Binder edits against 4-carboxymuconolactone decarboxylase

The surface that the binder covers on bacterial 4-carboxymuconolactone decarboxylase is formed by helices and their connecting loops, and mixes nonpolar side chains with polar and charged ones. The binder is a helical minibinder of 91 residues. All structures and effects on binding described here come from computation, not measurement.

Target sequence: MIDALADIAPDFATYLFEFPFGDIYSRPGLSLRDREIATIAALAAMGTAQPQLKVHIEAGLNVGLSREEITEILMQMAVYAGFPAALNGLFAAREVFAARPVAEPPE

Starting binder sequence: SAEEAIAAHEEAVEQPLSDEQVYALIRDVLDQMIPVLRRMQALRRRERELGPEDAEERARINREIRRLKRRGRRIERVLMRAYAKLEAFNQ

The predicted pose of the binder on its target:
């Protein structure tokens, strides 16, 4: 994967993470909460990056999104990306929720 | 301390980990990243309020942002390595 590209893109893995967090997410124009909403929606709609979607569902919970809010975001993607993408996102969220300790009260 | 926690996570991600251990590490690492990003957002908001007469405060803000970016890059590297373990398991 990333290692297989080391001969032609040796620092690509660095750009994958430093730019989103170090440079984009730190900009003050959107809260971290709103940034995770946008990221969860984008990854669910793309449908090709389920581990990344799970990471950002975790991050969403850590920045104050409720389980209900994350579920609503994912259901909304049925409108824009179709039911299979939304269902796969809901399954990813279910796995994340099942692996966490007792949930915070929802808003 | 924050630096000790980062170093512990750097060591932990180099070990063989089960899928559940990888998810737990990702949660812990994200918990470290959030205060870094919140502090940077606050500093960048403050910087927008400054005028030309506030050059010393602007310089202090820029130094702190560079320090926070260095810390954030260490945390991101751990997150990236943990994430790669999940991709390998899902392939």
């Amino acid at each position: 994967m990333i290692d297989a590209l080391a001969d032609i893109a040796p620092d690509f893995a660095t750009y994958l993470f430093e730019f989103p967090f170090g440079d984009i997410y730190s900009r003050p124009g959107l809260s971290l909460r709103d940034r995770e909403i946008a990221t969860i929606a984008a990854l669910a709609a793309m449908g090709t990056a389920q581990p990344q979607l799970k990471v950002h569902i975790e991050a969403g919970l850590n920045v104050g999104l409720s389980r209900e809010e994350i579920t609503e975001i994912l259901m909304q993607m049925a409108v824009y990306a179709g039911f299979p993408a939304a269902l796969n996102g809901l399954f990813a969220a279910r796995e994340v929720f099942a692996a966490r300790p007792v949930a915070e009260p929802p808003e | 301390s924050a630096e000790e926690a980062i170093a512990a996570h750097e060591e932990a991600v180099e070990q063989p980990l089960s899928d559940e251990q990888v998810y737990a590490l990702i949660r812990d690492v994200l918990d470290q990243m959030i205060p870094v990003l919140r502090r940077m957002q606050a500093l960048r908001r403050r910087e927008r309020e400054l005028g030309p007469e506030d050059a010393e405060e602007r310089a202090r803000i820029n130094r702190e942002i560079r320090r926070l970016k260095r810390r954030g890059r260490r945390i991101e590297r751990v997150l990236m390595r943990a994430y790669a373990k999940l991709e390998a398991f899902n392939q």

The first design carries R73E/E76A in the binder's third helix, where R73 rests against target E18 and E76 against target F17. With these edits, predicted binding ends up about as before. E73 touches target T14 and F17 and lies near the like charge of E18, while A76 still reaches F17. Neither original side chain seems essential, and the start is retained.

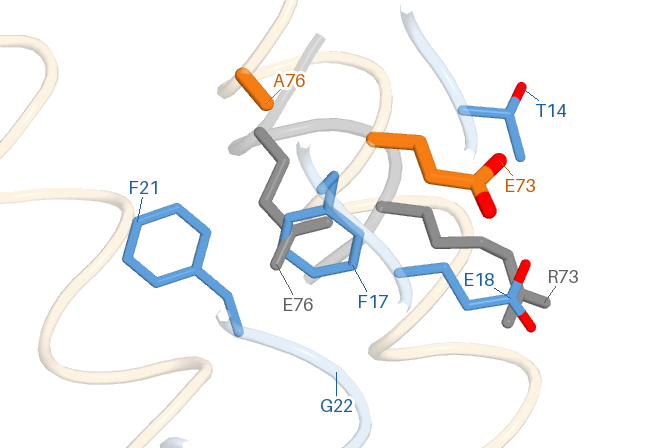
R73E/E76A near target T14, F17 and E18, with old side chains gray, new ones orange and target residues blue. The close-ups each come from a single predicted structure, whose polar contacts are dashed; only those that persist from model to model count as bonds in the text.

M33Q changes a second-helix methionine that has no lasting target contact. The computed verdict is that the edit is inconsequential. Glutamine only grazes target F21, apparently adding little, and is not kept.

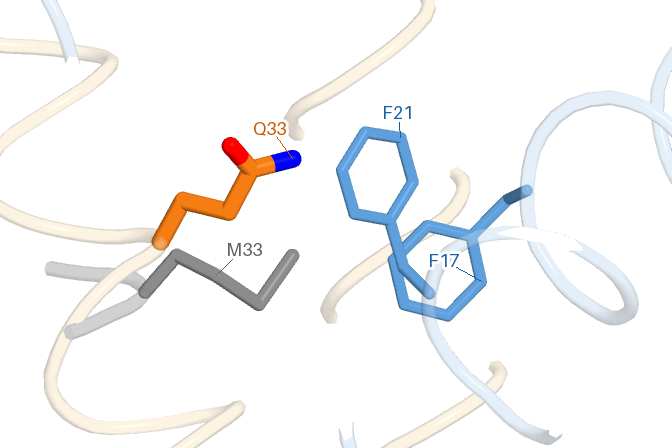
M33Q beside target F17 and F21.

R45K/R48L replaces two second-helix arginines lying against target P28, with R48 also near the positive target R27. Relative to the best design so far, this variant probably binds the same in the model. Both new residues merely brush P28, so relief of repulsion may offset poorer packing. Neither edit is kept.

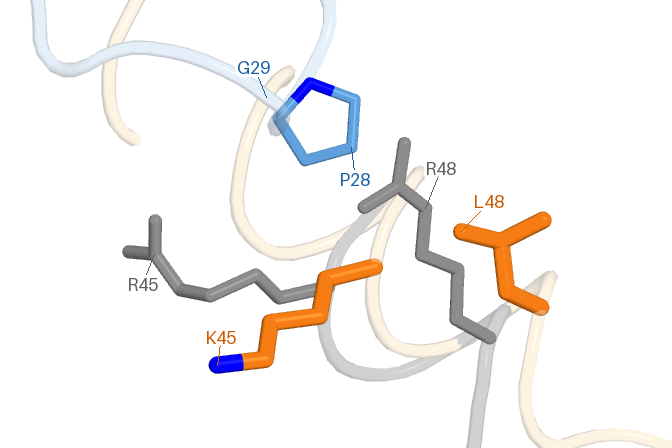
R45K/R48L beside target P28 and G29.

R27E/M40L alters two second-helix residues. Binder R27 forms a salt bridge with target E58 and touches target R100, while binder M40 meets target S26. The pair is predicted to reduce affinity and is dropped. No reliable bound arrangement emerges. A glutamate facing E58 could be repelled, but neither edit is tested alone.

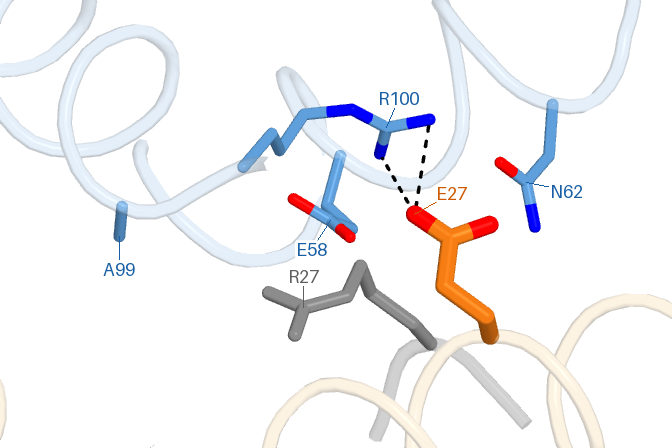
R27E with target E58, N62, A99 and R100.

R27N gives the same salt-bridging binder position a neutral amide. Here the binder is expected to bind about as well as before. Asparagine hydrogen-bonds to target N62 and R100, and binder R81 gains a salt bridge with target D3, which may compensate for the lost one. The start remains the best design so far.

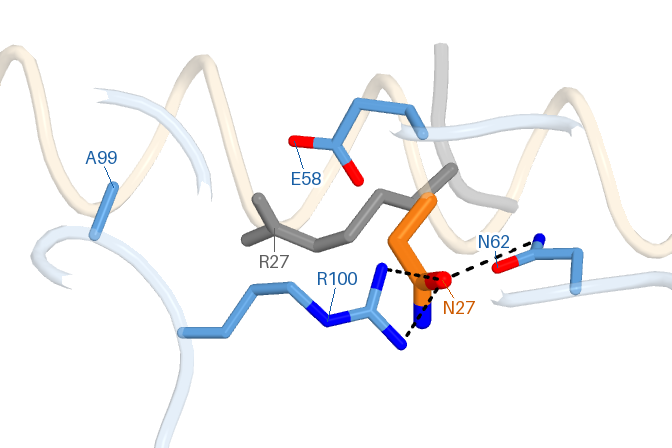
R27N with target E58, N62, A99 and R100.

Q91S shortens the binder's terminal loop residue, which makes no persistent contact. The predicted effect is negligible. Serine also stays clear of the target, the likely reason, and the edit is set aside.

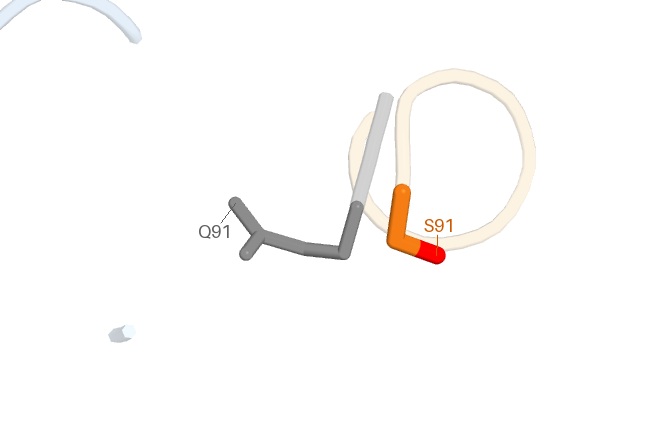
Q91S, with the old binder laid onto the new pose and no target residue close enough to draw.

R44Y/Y83M spans both contacting helices. Binder R44 touches target S26 and P28, hydrogen-bonding to S26, and binder Y83 covers target P51, Q52 and V55, hydrogen-bonding to Q52. Relative to the start, the variant is modelled to bind better, and both edits are carried forward. The new residues keep the packing without those hydrogen bonds, and binder Y23 gains a hydrogen bond to target E95. Fit may matter more than polar bonding around these prolines, though neither edit can be credited alone.

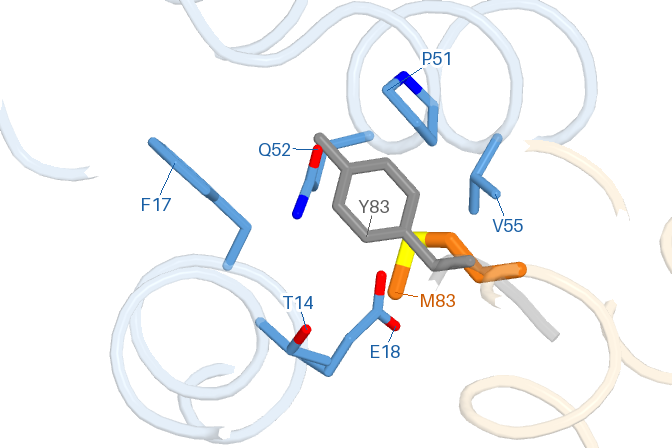
Y83M with target residues including P51, Q52 and V55.

R45I places a branched nonpolar residue where the binder's arginine meets target P28. Compared with the best design so far, it is predicted to reduce affinity and is not kept. Isoleucine still touches P28, but binder L37 loses target Y25 and binder Q41 loses P28. Since lysine is tolerated in the earlier pair, this position may prefer a long, flexible, positive side chain.

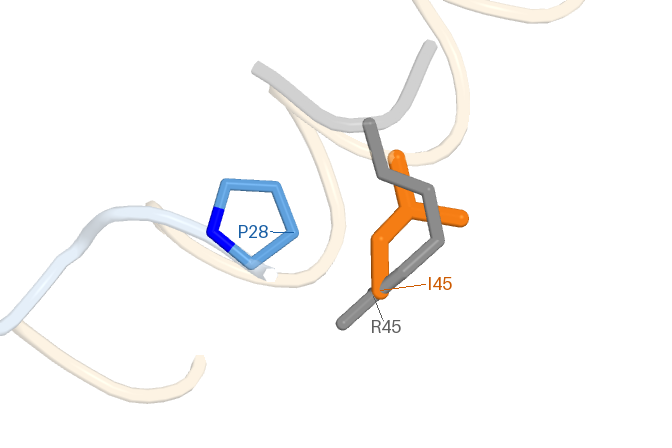
R45I beside target P28.

M40Y/E76Y introduces two aromatic rings, where binder M40 touches target S26 and binder E76 lies against the like-charged target E18. Modelled binding ends up worse, and the pair is dropped. Y40 reaches target G22 and S26, and Y76 target L16, F17 and F21, but binder L37 and Q41 again lose target Y25 and P28, respectively. The added bulk may displace more useful contacts.

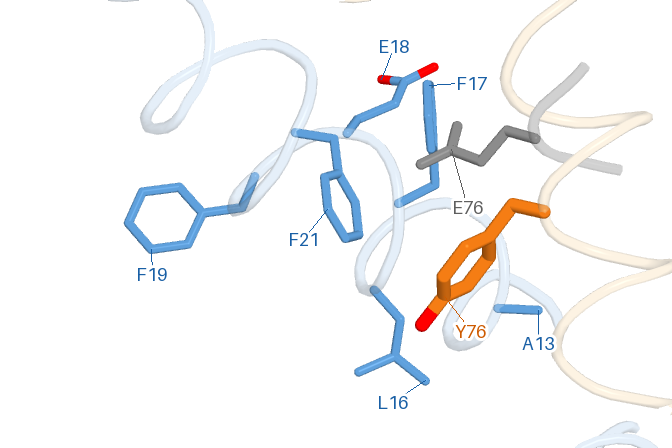
E76Y with target residues including L16, F17 and F21.

I26M/E87W changes second-helix I26, which contacts target V55 and E58, and third-helix E87, which contacts target P51. The computed verdict is detrimental, so neither edit stays. W87 adds target M1, but M26 retains only V55, and binder Y23 loses its packing against target E95. These losses may outweigh the tryptophan's extra reach.

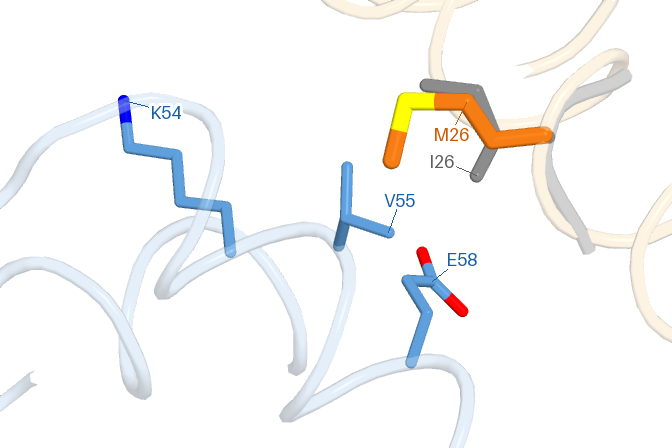
I26M beside target K54, V55 and E58.

L37A trims a second-helix leucine nestled among target F21, Y25 and L32. Against the best design so far, predicted binding is far worse, and leucine stays. Alanine still touches F21 and L32 but misses Y25, and contacts as distant as binder N90's hydrogen bond to target K54 disappear. Filling this hydrophobic patch probably helps seat the whole binder.

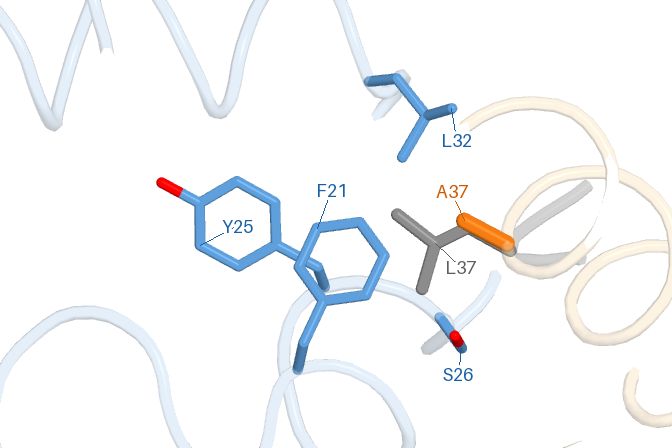
L37A among target F21, Y25, S26 and L32.

G72K adds a side chain at a third-helix glycine with no stable target contact. It is predicted to enhance affinity and is carried forward. Lysine forms a salt bridge with target D23 as binder K69 gives up its own, and binder E76 hydrogen-bonds to the backbone of target G22. Position 72 may be better placed to reach D23, and lysine also favors a helix more than glycine does.

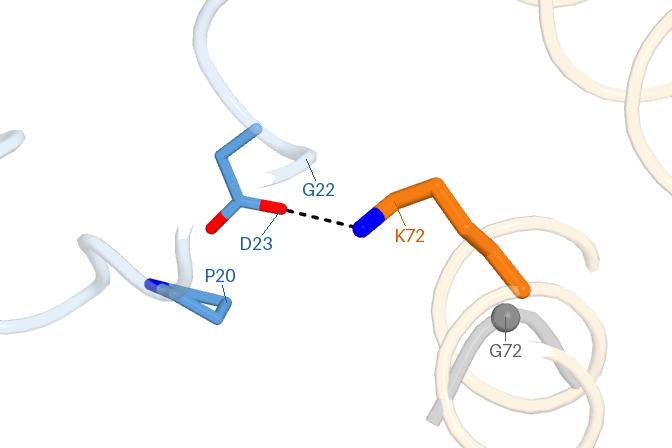
G72K beside target P20, G22 and D23.

D19L replaces an aspartate early in the second helix that has no regular partner on the target. The binder ends up with better predicted binding, and the edit is kept. Leucine lies against target E95, plausibly using the nonpolar stem of that side chain while removing a negative charge from its vicinity.

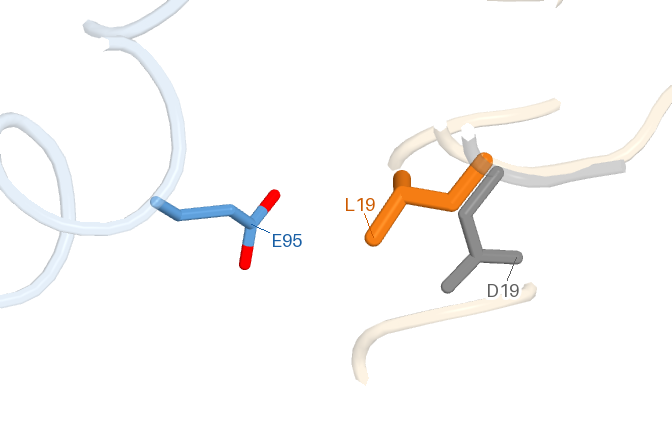
D19L beside target E95.

L37N puts a polar amide in place of the binder leucine contacting target F21, Y25 and L32. The computed effect is strongly detrimental, and the edit is rejected. The variant cannot be placed on the target with confidence. Together with the alanine result, this suggests that the site needs both bulk and nonpolar character.

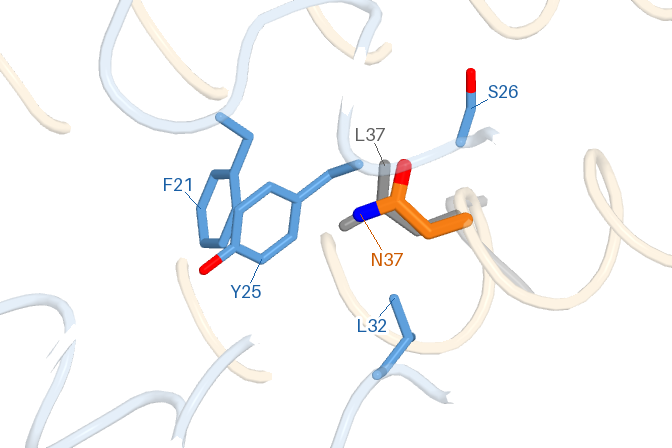
L37N, laid onto the earlier design's pose, with target F21, Y25, S26 and L32.

E20L/M33F changes second-helix E20, which skims target A99, and M33, which by now touches target F21. Relative to the best design so far, the variant is expected to bind better, and both edits are kept. L20 settles against A99 and F33 against F21, although binder L37 loses its F21 contact. Closer nonpolar packing and the pairing of aromatic rings are both plausible causes, but their shares cannot be separated.

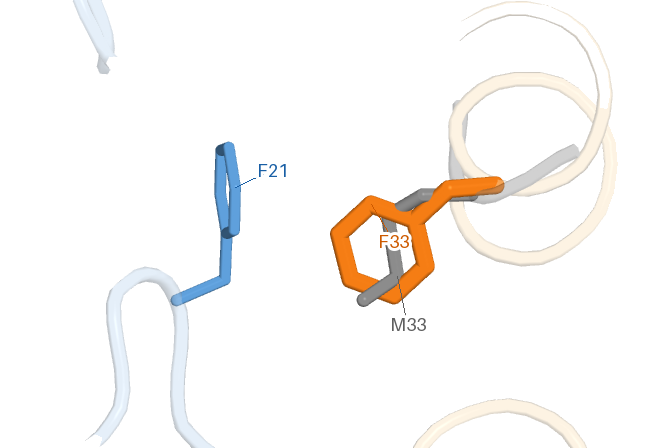
M33F beside target F21.

Y23N/F33L removes two second-helix rings. Binder Y23 spans target K54, E58, E95, V96 and A99 and hydrogen-bonds to E95, while binder F33 meets target F21. The pair is predicted to reduce affinity greatly and is dropped. L33 still contacts F21, but N23 only grazes A99, and binder L20 and I26 lose target A99 and E58, respectively. Loss of the tyrosine is the likelier cause, though it is not isolated.

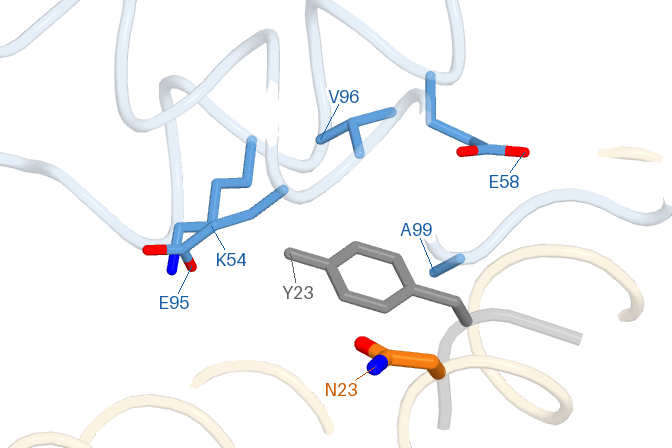
Y23N with target K54, E58, E95, V96 and A99.

The best design overall carries D19L/E20L/M33F/R44Y/G72K/Y83M. It is predicted to bind far better than the start, and its interface is modelled with confidence.

Final binder sequence: SAEEAIAAHEEAVEQPLSLLQVYALIRDVLDQFIPVLRRMQALYRRERELGPEDAEERARINREIRRLKRRKRRIERVLMRAMAKLEAFNQ

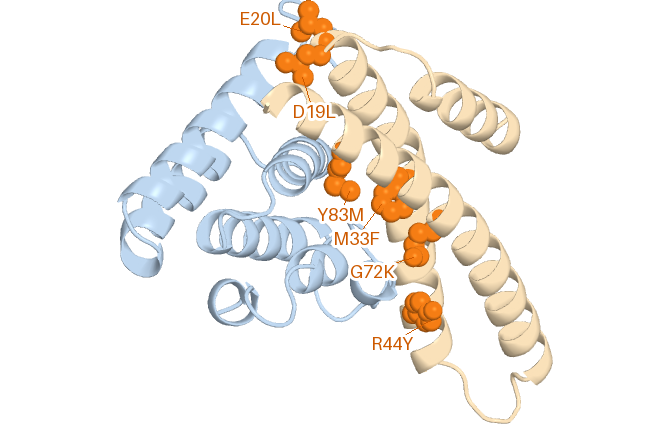
The final complex, with the target pale blue, the binder pale orange and side chains that differ from the start as orange spheres.

The predictions favor a binder anchored by its second helix. The clearest requirement is a leucine-like side chain at binder position 37, against target Y25 and L32. Nearby, binder Q41 hydrogen-bonds to the target backbone, though it is never varied. Single edits also support leucine at binder position 19, against target E95, and lysine at 72, opposite target D23. Paired edits support, less directly, binder Y23 across target E58 and E95, L20 on target A99, F33 on target F21, Y44 on target P28 and M83 on target P51 and V55.

The predictions disfavor small or polar residues at binder position 37 and isoleucine at 45, where a flexible positive residue seems preferable. They also count against the combinations R27E/M40L, M40Y/E76Y, I26M/E87W and especially Y23N/F33L. Added bulk appears to help only when it leaves the binder's central contacts, at Y23 and between L37 and target Y25, in place.